Scientist: The target is the tail completion protein gp17 from Bacillaceae: MNQLVLSILEPLGVPVAFQTYTGDKTTYITFFEYNQQGALSADDEEIKTVHSLQVDVWSQGNYVQLVKDVKNAMKQAGFIRAFETEFYEDDTDYYHKVIRFNYVSDTE

The starting binder is a nanobody: DVQLQASGGGSVQAGGSLRLSCVASQNISYIQVLGWYRQVPGSQRERVALIRNAKIYYAGSVEGRFTISRDNAKNSIYLQMNNLKPEDSAVYYCRARNAQEYWGQGTQVTVSS

Folding the sequences together gives this model.
Amino acid sequence: MNQLVLSILEPLGVPVAFQTYTGDKTTYITFFEYNQQGALSADDEEIKTVHSLQVDVWSQGNYVQLVKDVKNAMKQAGFIRAFETEFYEDDTDYYHKVIRFNYVSDTE
Amino acid sequence: DVQLQASGGGSVQAGGSLRLSCVASQNISYIQVLGWYRQVPGSQRERVALIRNAKIYYAGSVEGRFTISRDNAKNSIYLQMNNLKPEDSAVYYCRARNAQEYWGQGTQVTVSS
Repeated sequence: MNQLVLSILEPLGVPVAFQTYTGDKTTYITFFEYNQQGALSADDEEIKTVHSLQVDVWSQGNYVQLVKDVKNAMKQAGFIRAFETEFYEDDTDYYHKVIRFNYVSDTE
Repeated sequence: DVQLQASGGGSVQAGGSLRLSCVASQNISYIQVLGWYRQVPGSQRERVALIRNAKIYYAGSVEGRFTISRDNAKNSIYLQMNNLKPEDSAVYYCRARNAQEYWGQGTQVTVSS
């Protein structure tokens, strides 16, 4: 999951970090998987897993196009957007876009 | 929903110390914004300390005296308050935010001169 998400988002041209960004850039992306849910088999065959992923876009500037690019890249990779919201932290001057996705994969 | 339970408040003499605790009902390892705020009657809540990702922010009035920390294994957020002053007297609230915002019920800190 982590390598897949990195491969989708790193081409967008900003730092991408799992869970926590520790660098000095003012626009960056973090992500984490917060829920993993078994989609049980029909019959005795294949079992599917539903992954719940949160992608966060953080910026002190305009991030409207970056958010659109994130949504498009994730959609093209087969992620389904489940929820989004945004916040502004006025004492640090940061915008924070929260986007949650679901992804179905084969269980090993 | 996440529920936050704040504790550790009390009465202390100026120059004393207190440690506030805030226990979450769910795993906080993925919570990206954690903080302590305080409020005196008739005023707005003010930020005392905040963790956003790896960065920590303090109000200027408490910097060097207060330390915020988290313990993901205990689902807990702490505020160590040293060299307390009468102006630190307030109700202290913990805050957690990721996709939604959650607040603790508050714990009273009273510092006597």

Where does it sit?

Colleague: On a set of target strands bearing Tyr28, Phe32, Gln54, Trp58, Phe87, Glu89, Tyr94 and His96, bordered by loops around Gln19 to Thr22 and Asp91 to Thr92. Numbering runs sequentially along each chain, without an antibody scheme. All the structures and binding changes here are computed predictions, not measurements.

Scientist: What happens with asparagine 53 to histidine, in the binder's CDR2?

Colleague: Predicted binding is essentially unchanged. Asn53 hydrogen-bonds to target Tyr28 and rests against Trp58. Histidine instead bonds to Trp58 and the Gln19 backbone, and touches Thr20, Tyr28 and Thr30. The exchange seems to be an even one, and the starting design remains the current lead.

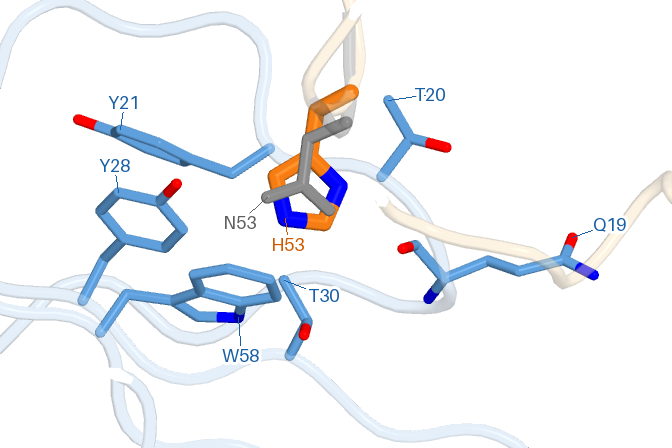
Asparagine 53 to histidine near target Gln19, Tyr28 and Trp58, with the old side chain gray, the new one orange and target residues blue. Only one of the repeated predictions is pictured each time, with dashes for its possible hydrogen bonds; the text follows the consensus of the predictions, so the two can differ.

Scientist: And glutamine 32 to asparagine, in CDR1?

Colleague: That is predicted to strengthen binding. Glutamine hydrogen-bonds to target Gln54 and Asp56. The shorter amide bonds instead to Thr20 and the Gln19 backbone, while staying against Trp58. Binder Asn53 also gains a bond to the target's Tyr21 backbone and contact with Tyr21 and Tyr28. A better hold on this loop probably explains the gain, and the mutant becomes the current lead.

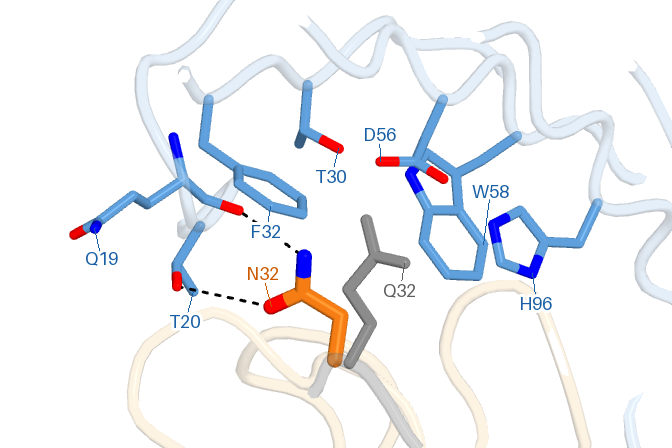
Glutamine 32 to asparagine, with target Gln19, Thr20, Asp56 and Trp58.

Scientist: What about tyrosine 30 to proline in CDR1, together with tyrosine 57 to phenylalanine in CDR2?

Colleague: The pair is favored by the calculation and is carried forward. Pro30 keeps the tyrosine's contact with target Phe32 and adds Gln19. Phe57 lies against target Thr92 as the tyrosine does, so the hydroxyl looks dispensable. Proline may also steady CDR1, but neither replacement can be credited alone.

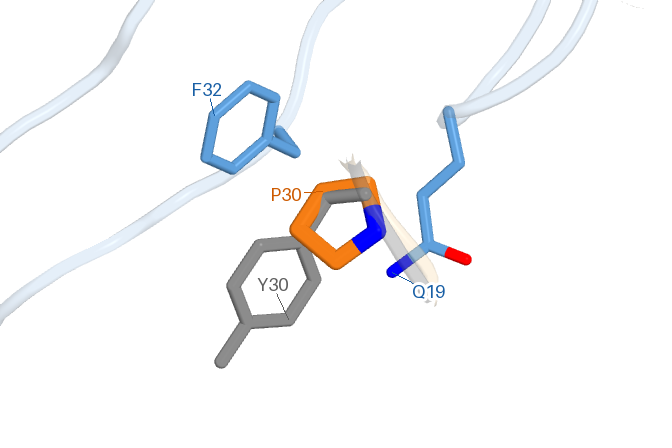
Tyrosine 30 to proline, with target Gln19 and Phe32.

Scientist: Suppose we combine valine 33 to proline in CDR1 with asparagine 98 to glutamine in CDR3.

Colleague: This mutant is expected to be a weaker binder than the current lead. Val33 sits against target Trp58, which proline only grazes. Asn98 hydrogen-bonds to target Gln54; glutamine makes a backbone-mediated bond there and touches Phe32. Binder Arg52 gains a salt bridge to target Glu89, but binder Asn32 loses its bonds to Gln19 and Thr20, which may matter more.

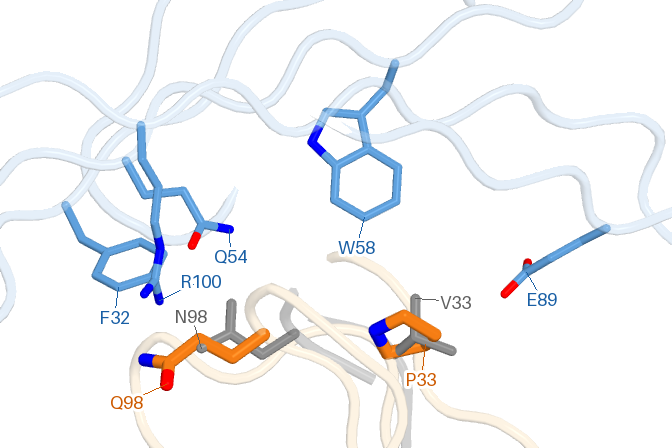
Valine 33 to proline and asparagine 98 to glutamine, with target Phe32, Gln54, Trp58 and Glu89.

Scientist: How about arginine 97 to serine with glutamate 101 to methionine, both in CDR3?

Colleague: Together they are predicted to impair binding severely. Arg97 lies along target Phe87, forms a salt bridge with Glu89 and hydrogen-bonds to His96. Serine, short and uncharged, makes no lasting contact. Binder position 101 touches Phe87 either way, so losing the arginine is the likelier cause, though it isn't isolated.

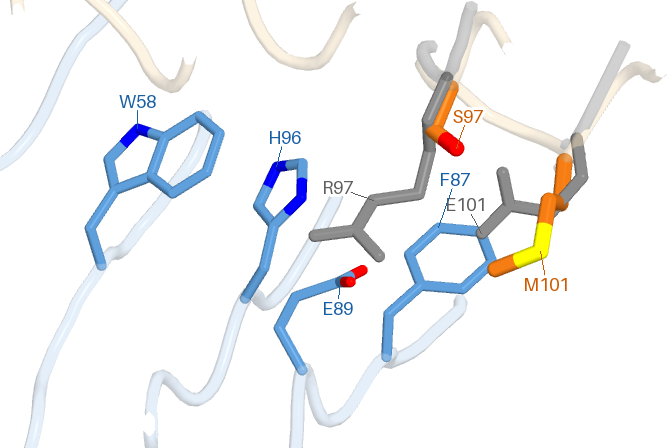
Arginine 97 to serine and glutamate 101 to methionine, with target Phe87, Glu89 and His96.

Scientist: What does alanine 54 to glycine do in CDR2?

Colleague: It is strongly disfavored by the calculation. Alanine nestles against target Thr22, whereas glycine merely brushes Thr20. Neighboring binder Asn53 also loses its bond to the target's Tyr21 backbone. Removing the methyl group probably costs both a close fit and some control over the loop's shape.

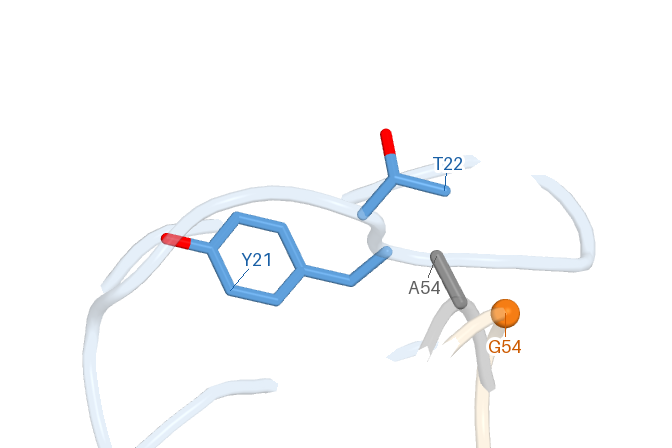
Alanine 54 to glycine, with target Tyr21 and Thr22.

Scientist: And asparagine 98 to glycine, in CDR3?

Colleague: Binding is predicted to weaken sharply. The hydrogen bond to target Gln54 goes, leaving faint contacts with Gln54, Phe87, His96 and Val98. In CDR1, Pro30 leaves target Gln19, and Asn32 loses its bonds to Gln19 and Thr20. New links from binder Arg52 to Tyr28 and binder Lys55 to Asp24 don't compensate. Asn98 may help seat the whole nanobody.

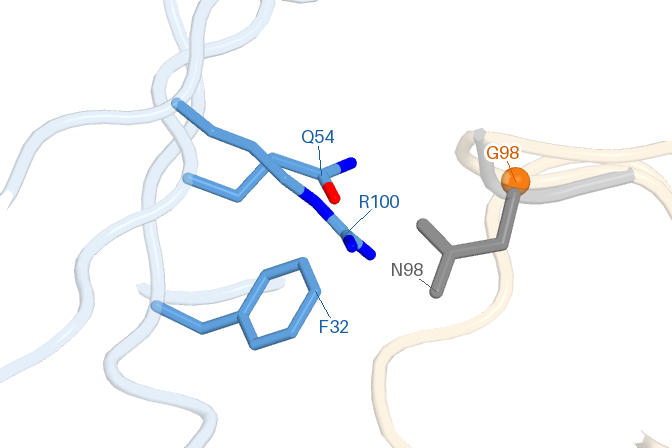
Asparagine 98 to glycine, with target Phe32, Gln54 and Arg100.

Scientist: Take arginine 52 to lysine with phenylalanine 57 to proline, both in CDR2.

Colleague: That combination is computed to be highly unfavorable. Lysine preserves arginine's contacts with target Trp58 and Tyr94 and its hydrogen bond to Thr92. Proline, however, scarcely reaches Thr92, where the phenyl ring rests. It also lacks a backbone NH and could distort the adjoining strand, making it the stronger suspect, though the effects can't be separated.

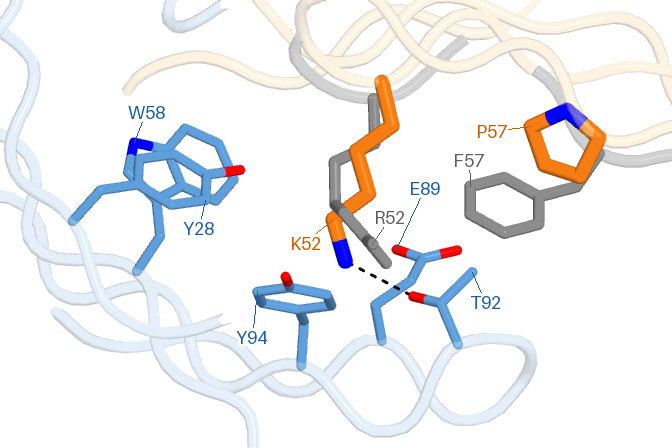
Arginine 52 to lysine and phenylalanine 57 to proline, with target Trp58, Thr92 and Tyr94.

Scientist: What about asparagine 53 to threonine?

Colleague: Expect a much weaker binder. Threonine still touches target Tyr28 and Trp58, but lacks asparagine's hydrogen bonds to Tyr28 and the Tyr21 backbone. Binder Pro30 loses Gln19, and binder Asn32 abandons Gln19 and Thr20 for Asp56. Although threonine is polar, its short, branched side chain apparently cannot reach the same partners.

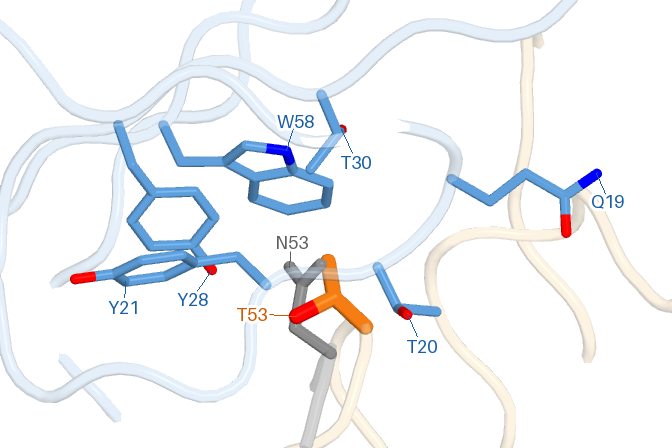
Asparagine 53 to threonine, with target Thr20, Tyr21, Tyr28 and Trp58.

Scientist: And valine 33 to asparagine with alanine 54 to serine?

Colleague: The calculation disfavors this mutant. Serine keeps the contact with target Thr22 and adds a bond to the Tyr21 backbone. Asn33 gives up valine's contact with target Trp58 to bond with Glu89, which binder Arg52 now engages too. Meanwhile binder Arg95 loses its salt bridge to Glu89, Arg97 its bond to His96, and Arg47 its close contact with Asp91. The new polar links may simply displace more useful ones.

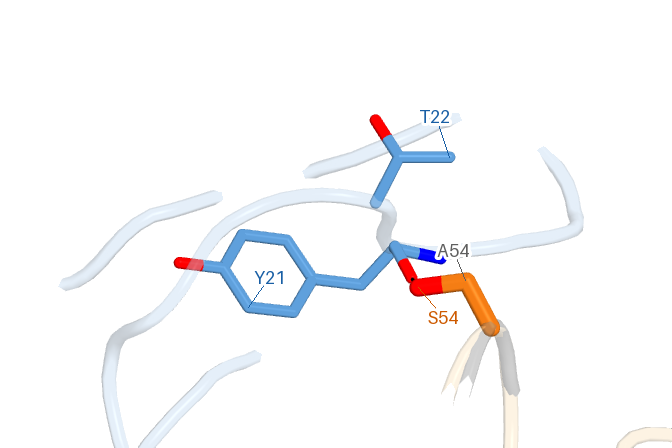
Alanine 54 to serine, with target Tyr21 and Thr22.

Scientist: What if we return asparagine 32 to glutamine and add asparagine 98 to glycine?

Colleague: A large loss of binding is predicted. Gln32 stays against target Trp58 but bonds to Asp56 in place of Gln19 and Thr20, and Gly98 cannot hold target Gln54. Binder Val33 shifts from Trp58 to Glu89, and binder Asn53 loses the Tyr21 backbone. This agrees with the single replacements, which favor asparagine at both positions.

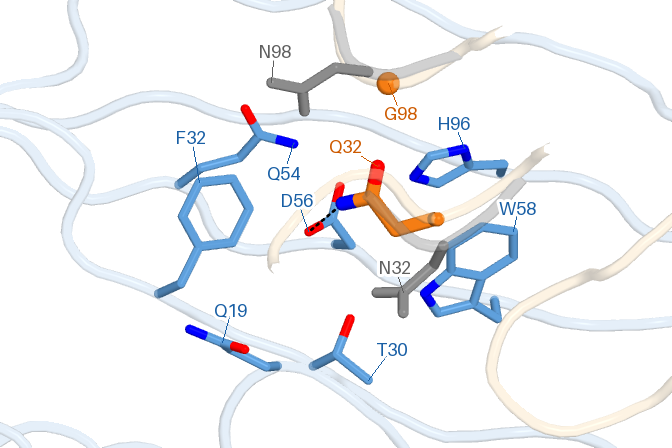
Asparagine 32 to glutamine and asparagine 98 to glycine, with target Gln19, Gln54, Asp56 and Trp58.

Scientist: How does arginine 52 to lysine fare alongside asparagine 53 to leucine?

Colleague: The pair is predicted to weaken binding greatly. Lysine stays against target Trp58 and Tyr94 but loses the bond to Thr92. Leucine touches target Thr20, Tyr28 and Trp58, yet its side chain cannot hydrogen-bond. Binder Pro30 and Asn32 again lose their hold on the Gln19 loop. The resemblance to the threonine mutant points toward position 53, without clearing the lysine.

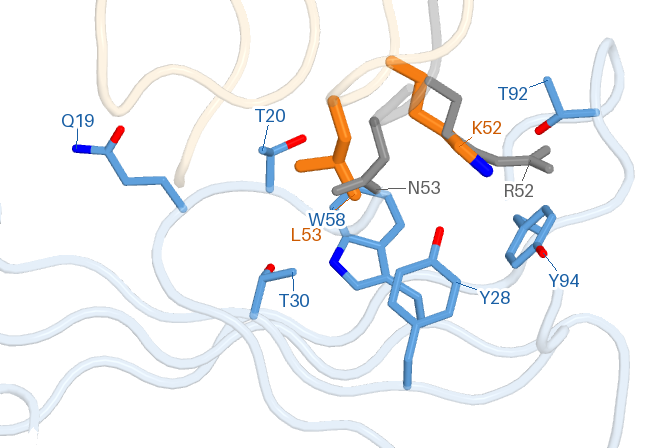
Arginine 52 to lysine and asparagine 53 to leucine, with target Thr20, Tyr28, Trp58, Thr92 and Tyr94.

Scientist: And alanine 54 to proline?

Colleague: It is computed to be unfavorable, though less so than glycine. Proline leaves target Thr22 and only skims Tyr21. Hydrogen bonds vanish between binder Asn53 and Tyr21, binder Asn32 and Thr20, and binder Arg52 and Thr92, although Arg52 gains one to Tyr28. Rigidity alone seems insufficient if the loop no longer fits.

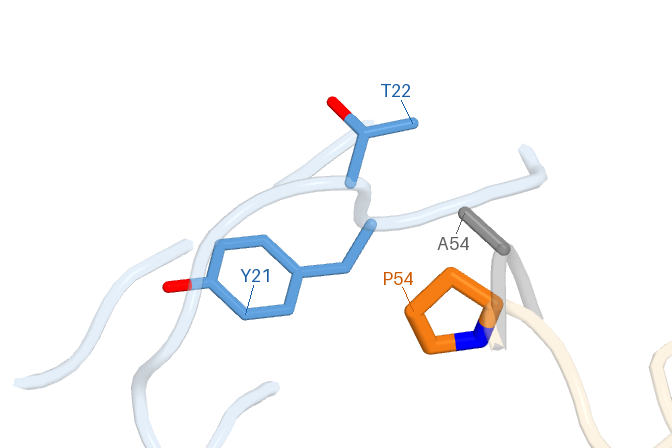
Alanine 54 to proline, with target Tyr21 and Thr22.

Scientist: What about asparagine 53 to proline?

Colleague: That is predicted to impair binding drastically. The complex has no reliable modelled arrangement, so the new contacts can't be described. Proline removes the amide that bonds to target Tyr21 and Tyr28 and constrains the backbone; either could be responsible.

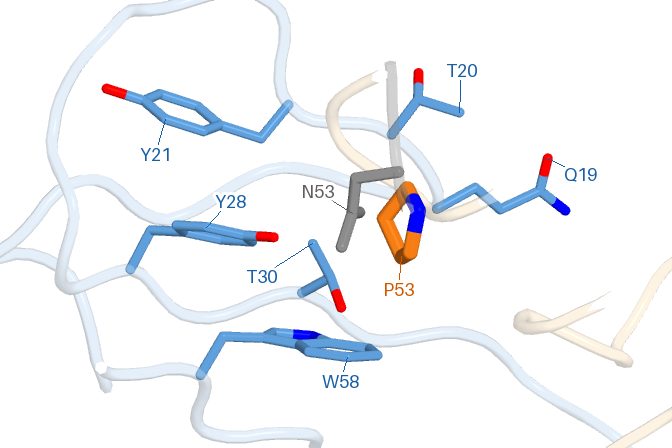
Asparagine 53 to proline, with target Tyr21, Tyr28 and Trp58.

Scientist: Consider leucine 50 to tyrosine, in CDR2.

Colleague: The expected result is a weaker binder. Leucine rests against target Glu89, while tyrosine hydrogen-bonds to Glu89 and Thr92. The contacts don't explain the decline. Perhaps the larger ring fits poorly, or burying its hydroxyl costs more than the bonds return.

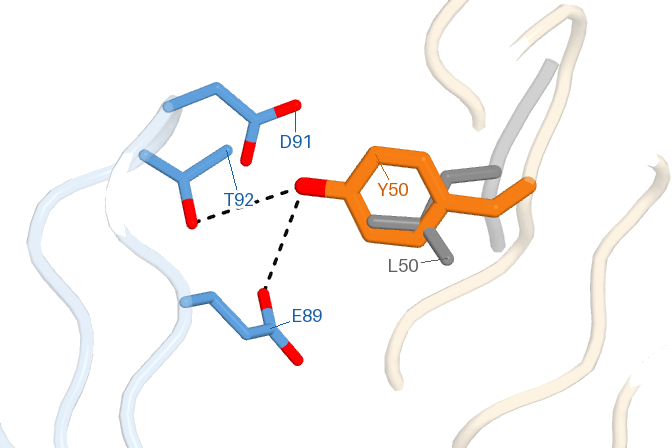
Leucine 50 to tyrosine, with target Glu89, Asp91 and Thr92.

Scientist: And arginine 52 to leucine?

Colleague: This replacement is predicted to improve binding, and the mutant becomes the current lead. Arginine lies against target Trp58 and Tyr94 and hydrogen-bonds to Thr92. Leucine gives up that bond but fits against Trp58, Glu89, Thr92 and Tyr94. A compact nonpolar side chain plausibly fills this partly aromatic patch without the cost of stripping water from a charge.

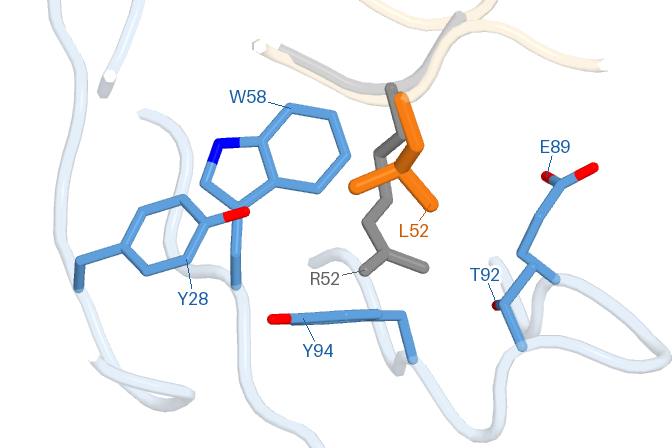
Arginine 52 to leucine, with target Trp58, Glu89, Thr92 and Tyr94.

Scientist: Which design comes out best overall?

Colleague: That one, which combines tyrosine 30 to proline, glutamine 32 to asparagine, arginine 52 to leucine and tyrosine 57 to phenylalanine. It is predicted to bind far more strongly than the starting nanobody, with a confidently modelled interface.

Its sequence is: DVQLQASGGGSVQAGGSLRLSCVASQNISPINVLGWYRQVPGSQRERVALILNAKIFYAGSVEGRFTISRDNAKNSIYLQMNNLKPEDSAVYYCRARNAQEYWGQGTQVTVSS

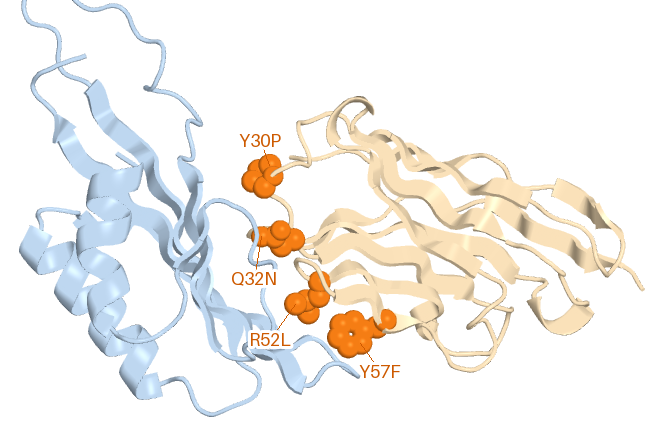
The whole final complex, with the target pale blue, the binder pale orange and side chains that differ from the start as orange spheres.

Scientist: So what does this target want from a binder?

Colleague: The predictions favor short amides in the right places: binder Asn32 for target Gln19 and Thr20, Asn53 for Tyr21 and Tyr28, and Asn98 for Gln54, with a small Ala54 against Thr22. Many disfavored mutants loosen that hold on the target's Gln19 to Thr22 loop.

They also favor nonpolar binder side chains nearby: Leu52 against target Trp58 and Tyr94, Val33 against Trp58, and Leu50 beside Glu89. Pro30 against Phe32 and Phe57 against Thr92 are supported as a pair. Positive charge appears best placed at binder Arg95 and Arg97, facing target Glu89, and at framework Arg47, facing Asp91.

The calculations argue against glycine at binder positions 54 and 98, proline at 53 or 54, threonine at 53 and tyrosine at 50. Paired replacements also caution against shortening Arg97, replacing Val33 or putting proline at 57. An extra hydrogen bond is no guarantee of better predicted binding, especially when it comes at the expense of existing contacts.